Fitting an antibody Fv to a Neobacillus SCP2 domain-containing protein

The site on this SCP2 domain-containing protein from Neobacillus poses a problem of mixed chemistry. Its helices and neighboring strand set leucines and isoleucines among glutamates and other polar groups, so a binder must cover greasy surface without leaving buried polar atoms unpaired.

Target sequence: MIMIEILSKFVQALEHQAHVLPLIRKTDLQLHLEVNDQTAVLVFHNGEIFIKPDAVNQLTRFKISGTKDSFKLLLEGKEKLRKLERTGRLEVIAPLRTTLLLESIFYLTRPDDYLEKII

Starting Fv: VH: QVQLVQSGAEVKKPGSSVKVSCKASGYTFADYAISWVRQAPGQGLEYLGYIFPSSGGANYNDKFKGRVTITADKSTSTAYMELSSLRSEDTAVYYCARIADLTDIYDLLVWGQGTMVTVSS VL: DVVMTQSPLSLPVTLGQPASISCRSSQSVLTALGSNQLYWFQQRPGQSPRRLIYKASNRDSGVPDRFSGSGSGTDFTLKISRVEAEDVGVYYCMQGYTPLPTFGQGTKLEIK

Folding the sequences together gives this model.
Amino acid sequence: MIMIEILSKFVQALEHQAHVLPLIRKTDLQLHLEVNDQTAVLVFHNGEIFIKPDAVNQLTRFKISGTKDSFKLLLEGKEKLRKLERTGRLEVIAPLRTTLLLESIFYLTRPDDYLEKII
Amino acid sequence: QVQLVQSGAEVKKPGSSVKVSCKASGYTFADYAISWVRQAPGQGLEYLGYIFPSSGGANYNDKFKGRVTITADKSTSTAYMELSSLRSEDTAVYYCARIADLTDIYDLLVWGQGTMVTVSS
Amino acid sequence: DVVMTQSPLSLPVTLGQPASISCRSSQSVLTALGSNQLYWFQQRPGQSPRRLIYKASNRDSGVPDRFSGSGSGTDFTLKISRVEAEDVGVYYCMQGYTPLPTFGQGTKLEIK
Repeated sequence: MIMIEILSKFVQALEHQAHVLPLIRKTDLQLHLEVNDQTAVLVFHNGEIFIKPDAVNQLTRFKISGTKDSFKLLLEGKEKLRKLERTGRLEVIAPLRTTLLLESIFYLTRPDDYLEKII
Repeated sequence: QVQLVQSGAEVKKPGSSVKVSCKASGYTFADYAISWVRQAPGQGLEYLGYIFPSSGGANYNDKFKGRVTITADKSTSTAYMELSSLRSEDTAVYYCARIADLTDIYDLLVWGQGTMVTVSS
Repeated sequence: DVVMTQSPLSLPVTLGQPASISCRSSQSVLTALGSNQLYWFQQRPGQSPRRLIYKASNRDSGVPDRFSGSGSGTDFTLKISRVEAEDVGVYYCMQGYTPLPTFGQGTKLEIK
């Protein structure tokens, strides 16, 4: 399941991104990710980030759903969340303010750039 | 109970290959990365690489590039590490280890018992 | 590569006395979010490594409270307040800050 690897790499990279830190500190939410038939929850709480691999909470306040390829573009920082939504490649269930915050976090975090820089 | 059980000791000649298995139980194998670490006799620990069994995505220590291959078989809940073109300095105990959770991919919580690989002519 | 330097490499200690092991990294292992990606492992003779401390100062479940970790950035310390016979073994620090983690050389703790 490619989503778990990509999501883990995204969170690892995000913890090293000083320019995203102000956004992370302001964020307190649970984001449900639905990729084909798989679900995961990305949690932002008290300046911390962690992953729940199962969707044990059915709260649907903030959700992004779509295909594996669209999520890969998003989590690798290759395409903006709102462009993916506008072109029908992802569905976003969140207020505009939350969507813009998530877009900034996802787009500013480049896990492949992080991994390549250290080697 | 989470458990990693490795294959038995191996004696190999220089230039050959070895494939060490690591069978996982007590958790959902596909959900957690497996790392490989080795220890030459009387020496410290050396990180070889990891695999995410869900995707088959693996990363390697550049020191071993071209010689190490890490794979996983989800149907048997088993990870494998293969080291080719063996040299006498590859004599070591090889460990598999599972991460504690998905948030920290280098946080090695559960270790296998180790597999001694001896390379001698 | 991030070089992890431990001192001392050999540590003979009298039973019941304190022990202290230093670990220094060649670059900071403190993430932007304030997490020290520094781990301590214990390897008893003939056994696999065992995680003692994660994120510099958090004791693993089942680790006696005589073990403590401290430090931040580049300088870290593992302390044993009163060494017991079961503490004999080799202690390793490891950084998980870079994509490929690296270990210190190990510190062999022995009873005098």

All structures here were computed, and every verdict on binding is a prediction from a modeled interface rather than a measurement. Numbering is sequential along each chain, not an antibody scheme. Binder residues are marked VH or VL, and unmarked residues are the target's. Each mutant was built on and compared with the baseline, the best design up to that point.

The first mutant combined VH F52D with VL T31Y/P99Y. VH Phe52 had rested against Glu5 and Ser8, VL Thr31 against Glu15 and His16, and VL Pro99 against Leu115 and Ile118. It underperformed badly in silico and gave no reliable pose. An aspartate near Glu5 may have been repelled, but the effects of the substitutions could not be separated.

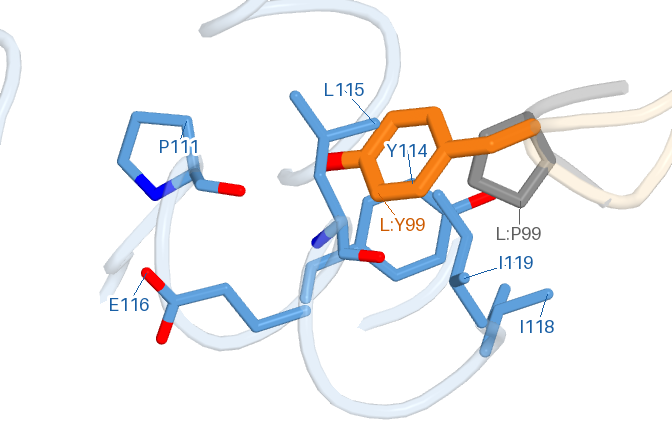
VL P99Y, overlaid on the baseline pose near Tyr114, Leu115 and Ile118, with the old side chain gray, the new one orange and target residues blue. Dashes in these pictures mark polar contacts in a single prediction; some don't hold up in repeat predictions, and the text doesn't count them.

Next came VH I105L with VL T31H/A32Y. VH Ile105 had only grazed Ser8 and Gln12, and VL Thr31 had touched Glu15 and His16. VL Ala32 had sat against His16 and Ala18, sharing a backbone hydrogen bond with Glu15. The mutant fell far below the baseline, with no trustworthy placement. Larger side chains may have crowded this close approach of CDR-L1.

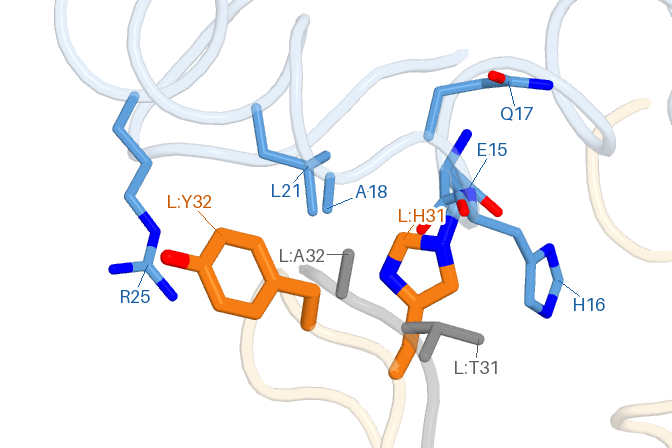
VL T31H/A32Y beside Glu15, His16 and Ala18.

VH Y106L was then paired with VL A32L/Y97T. VH Tyr106 had brushed Gln12, and VL Ala32 had met Glu15, His16 and Ala18. VL Tyr97 had lain against His16, with backbone hydrogen bonds to His16 and Tyr114. This set also underperformed by a wide margin. With no dependable pose, crowding at VL position 32 and loss of the VL Tyr97 ring were both plausible causes.

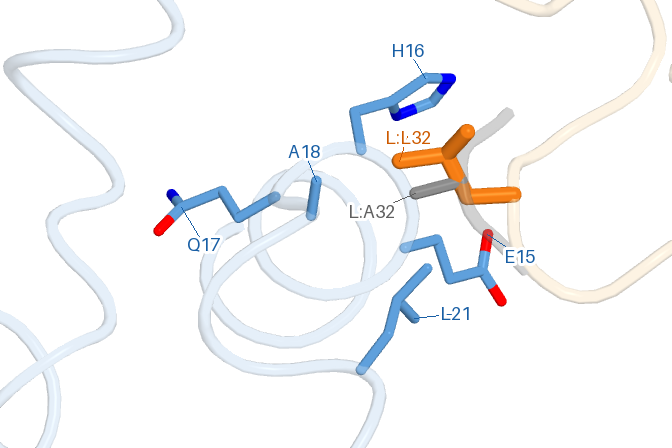
VL A32L near Glu15, His16 and Ala18.

VH I105S changed only the CDR-H3 isoleucine that skimmed Ser8 and Gln12. Predicted binding dropped steeply, and the complex could not be modeled with confidence. Such light contacts did not explain the loss, although the isoleucine may have supported the loop's shape.

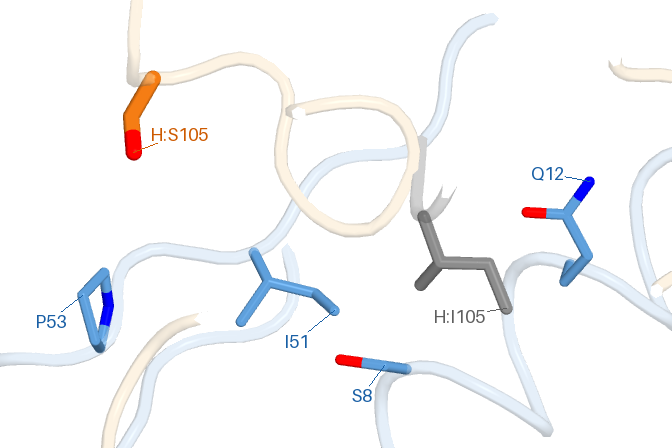
VH I105S, overlaid on the baseline pose near Ser8 and Gln12.

VL A32Y/L33Y/Y97N replaced the alanine and tyrosine that touched His16, along with VL Leu33. That leucine had contacted Glu15, Leu21, Ile24 and Ile49 and bonded to Glu15 backbone to backbone. The result was far worse than the baseline. No credible pose emerged, so no single substitution could be blamed.

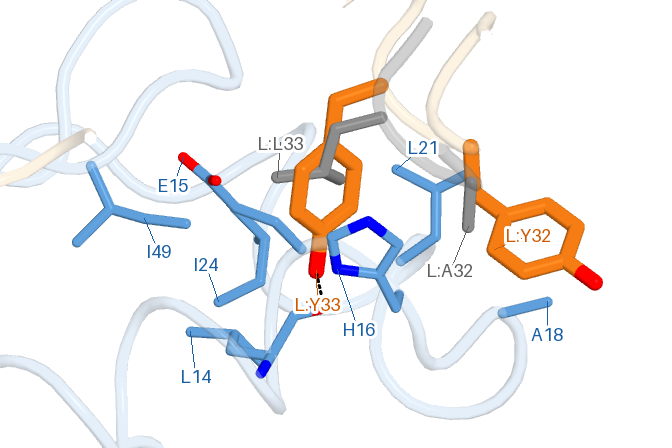
VL A32Y/L33Y among Glu15, His16, Leu21 and Ile24.

VH L102T altered a CDR-H3 leucine that had nestled against Ile4, Ile51 and Pro53, with a backbone hydrogen bond to Ser8. It heavily underperformed in silico, leaving the binding geometry uncertain. A short side chain bearing a hydroxyl was probably a poor match for this nonpolar patch.

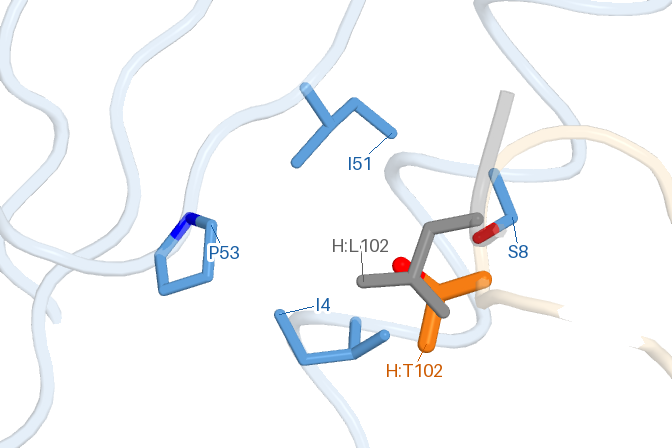
VH L102T with Ile4, Ser8, Ile51 and Pro53.

VL Y97R exchanged the CDR-L3 tyrosine that leaned on His16 and made backbone hydrogen bonds to His16 and Tyr114. The mutant ranked far lower and had no convincing pose. Arginine can offer the same backbone groups, so the likelier cause was the swap of a neutral ring for a flexible, charged chain.

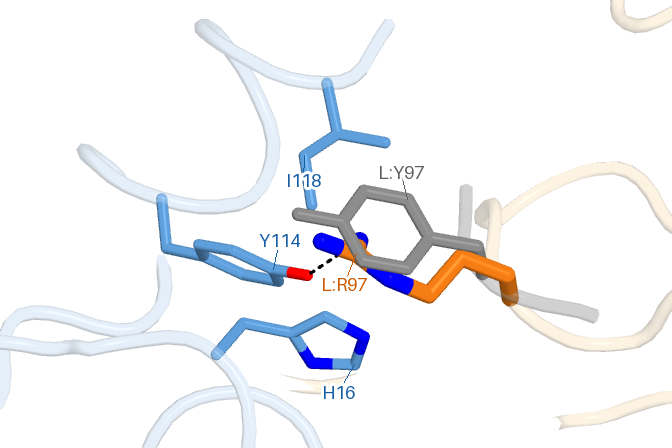
VL Y97R beside His16, Tyr114 and Ile118.

Another mutant joined VH D31N to VL L33F/P101L. VH Asp31 had sat near the like charge of Asp54, VL Leu33 had reached Glu15, Leu21, Ile24 and Ile49, and VL Pro101 had made no lasting contact. It came out about level with the baseline and was not kept. VH Asn31 grazed Ile4, VL Phe33 met Leu14, Glu15, Leu21 and Ile24, and VL Leu101 found no steady partner. The tie could have reflected either small effects or opposing ones.

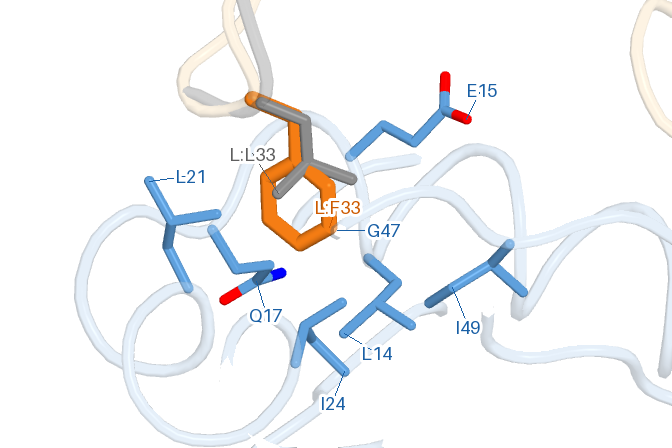
VL L33F, within the combined mutant, near Leu14, Glu15, Leu21 and Ile24.

VL L33F was also tested alone, replacing the same leucine over Leu21 and Ile24. It outperformed the starting design in silico and became the baseline. The ring added Leu14 and kept Glu15, Leu21 and Ile24, though the Ile49 contact and the backbone bond to Glu15 were lost. VH Ile105 also settled against Ser8 and Gln12. Phenylalanine probably covered the hydrophobic patch better, a benefit that VH D31N, VL P101L or both had apparently offset.

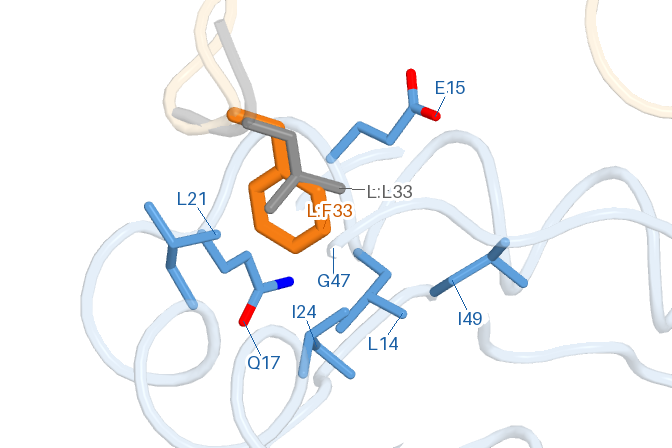
VL L33F alone, near Leu14, Glu15, Leu21 and Ile24.

VH A30T/T103S and VL S35K followed. VH Thr103 had hydrogen-bonded to the backbone of Ile51 in the strand, while neither VH Ala30 nor VL Ser35 had consistently touched the target. The mutant outperformed the baseline, and all three substitutions were carried forward. VH Ser103 kept the bond and lay against Phe50, and VH Thr30 brushed Ile4. VL Lys35 reached Glu15 and Glu48, forming a salt bridge with Glu15. Charge pairing and an easier fit at the strand may both have helped, but neither was tested alone.

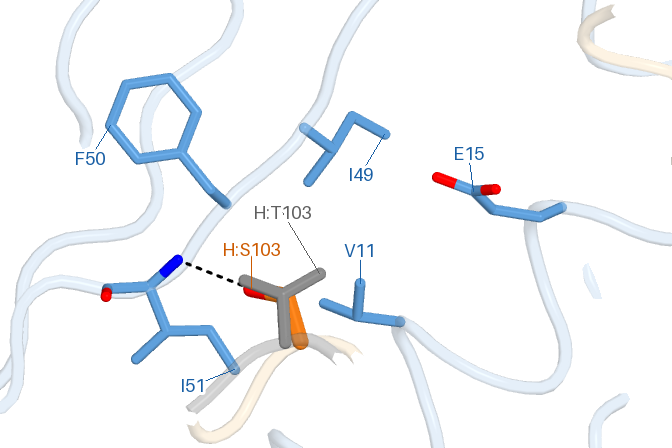
VH T103S beside Val11, Phe50 and Ile51.

VH L102P replaced the leucine that now touched Ile4, Ser8 and Ile51. Predicted binding improved, making this the new baseline. Proline retained Ile4, Ile51 and the backbone bond to Ser8. Elsewhere, VH Asp31 gained a hydrogen bond to the Met1 backbone and VL Thr31 one to Glu15, while VH Ser54 let go of Met1 and VH Ser55 of Ile2. Unlike threonine, proline keeps the side chain wholly nonpolar, and its ring may also have steadied the loop.

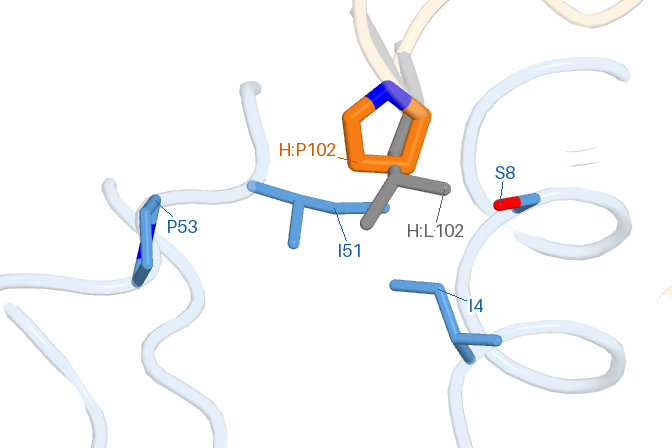
VH L102P with Ile4, Ser8, Ile51 and Pro53.

VH S103D changed the serine that touched Phe50 and bonded to the Ile51 backbone. It underperformed in silico and was set aside. Aspartate contacted Val11, Phe50 and Ile51 but lost the hydrogen bond, and both VH Phe52 and VH Pro102 came off Ile4. Stripping water from a carboxylate among nonpolar residues was probably costly.

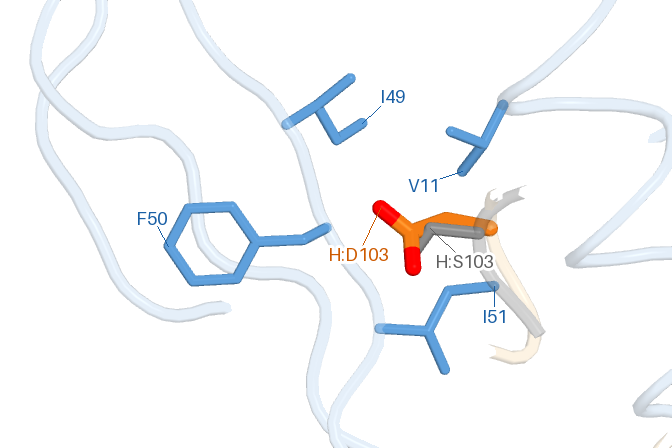
VH S103D near Val11, Phe50 and Ile51.

VH F52H/S103Y was combined with VL F33K. VH Phe52 had covered Ile4, Glu5 and Ser8, VH Ser103 had met Phe50 and Ile51, and VL Phe33 had spanned Leu14, Glu15, Leu21 and Ile24. This mutant landed far behind the baseline, without a reliable pose. Charge on a hydrophobic patch, bulk at the strand and a more polar ring over Ile4 could each have contributed.

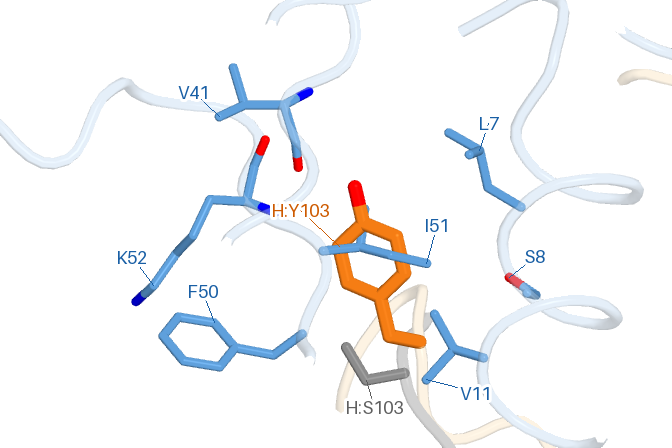
VH S103Y, overlaid on the baseline pose near Val11, Phe50 and Ile51.

VH S103E put glutamate in place of the serine at Phe50 and Ile51. It underperformed severely in silico. Glutamate touched Val11, Phe50 and Ile51 and even kept a hydrogen bond to the Ile51 backbone, but VH Phe52 and VH Pro102 again lost Ile4. The bond alone was evidently not enough, and both acids suggested that this spot tolerated added size and negative charge poorly.

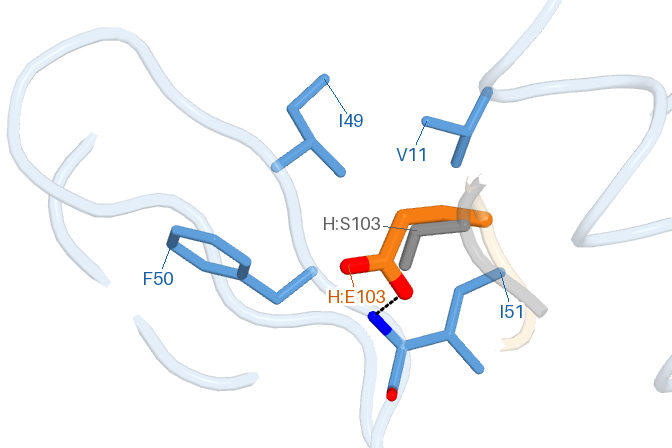
VH S103E near Val11, Phe50 and Ile51.

VH G57D was tried with VL F33Y/T98Q. VH Gly57 had scarcely reached Glu5, VL Phe33 had covered the patch around Leu21, and VL Thr98 had rested on Ile118. The combination underperformed the baseline. VH Asp57 formed a salt bridge with Lys9 but sat close to the negative Glu5. VL Tyr33 kept the phenylalanine's partners, while VL Gln98 lost Ile118 and only grazed His16. Repulsion, lost packing or the added hydroxyl may have outweighed the salt bridge.

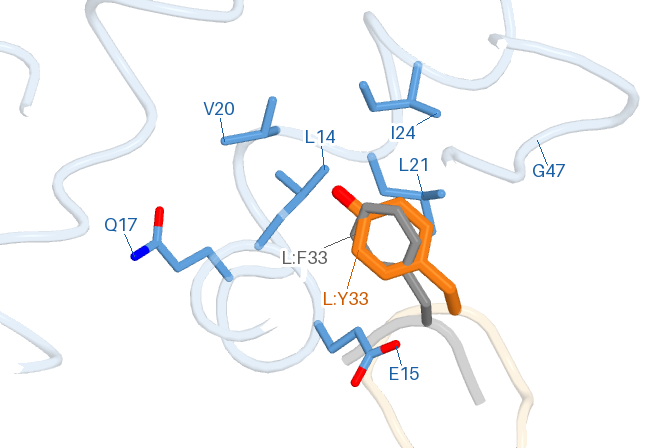
VL F33Y among Leu14, Glu15, Leu21 and Ile24.

The best design overall carried VH A30T/L102P/T103S and VL L33F/S35K, and it far outperformed the start in silico. Its interface was predicted with moderate confidence. In that model VL Lys35 paired with Glu48 rather than Glu15, so its exact partner remained uncertain, and VH Thr30 bonded to the Met1 backbone.

Final Fv: VH: QVQLVQSGAEVKKPGSSVKVSCKASGYTFTDYAISWVRQAPGQGLEYLGYIFPSSGGANYNDKFKGRVTITADKSTSTAYMELSSLRSEDTAVYYCARIADPSDIYDLLVWGQGTMVTVSS VL: DVVMTQSPLSLPVTLGQPASISCRSSQSVLTAFGKNQLYWFQQRPGQSPRRLIYKASNRDSGVPDRFSGSGSGTDFTLKISRVEAEDVGVYYCMQGYTPLPTFGQGTKLEIK

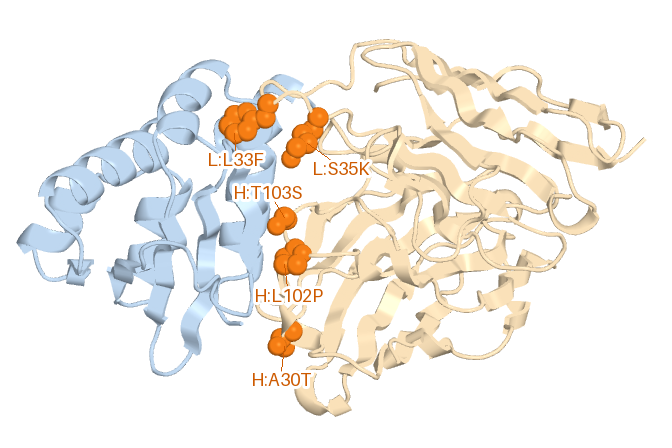
The whole final complex, with the target pale blue, the binder pale orange and side chains that differ from the start as orange spheres.

For this target, the predictions favored nonpolar cover on two patches: proline over leucine at VH 102, against Ile4 and Ile51, and phenylalanine over leucine at VL 33, against Leu14, Leu21 and Ile24. At the strand they favored a small, neutral hydroxyl side chain at VH 103, bonded to the Ile51 backbone. They also favored keeping the aliphatic VH Ile105 near Ser8 and Gln12 and the aromatic VL Tyr97 on His16. Support for lysine at VL 35, small residues at VL 31 and 32, and retaining VH Phe52 and VL Pro99 was less direct, coming from combined substitutions. The clearest choices to avoid, by these predictions, were acids at VH 103, threonine at VH 102, serine at VH 105 and arginine at VL 97.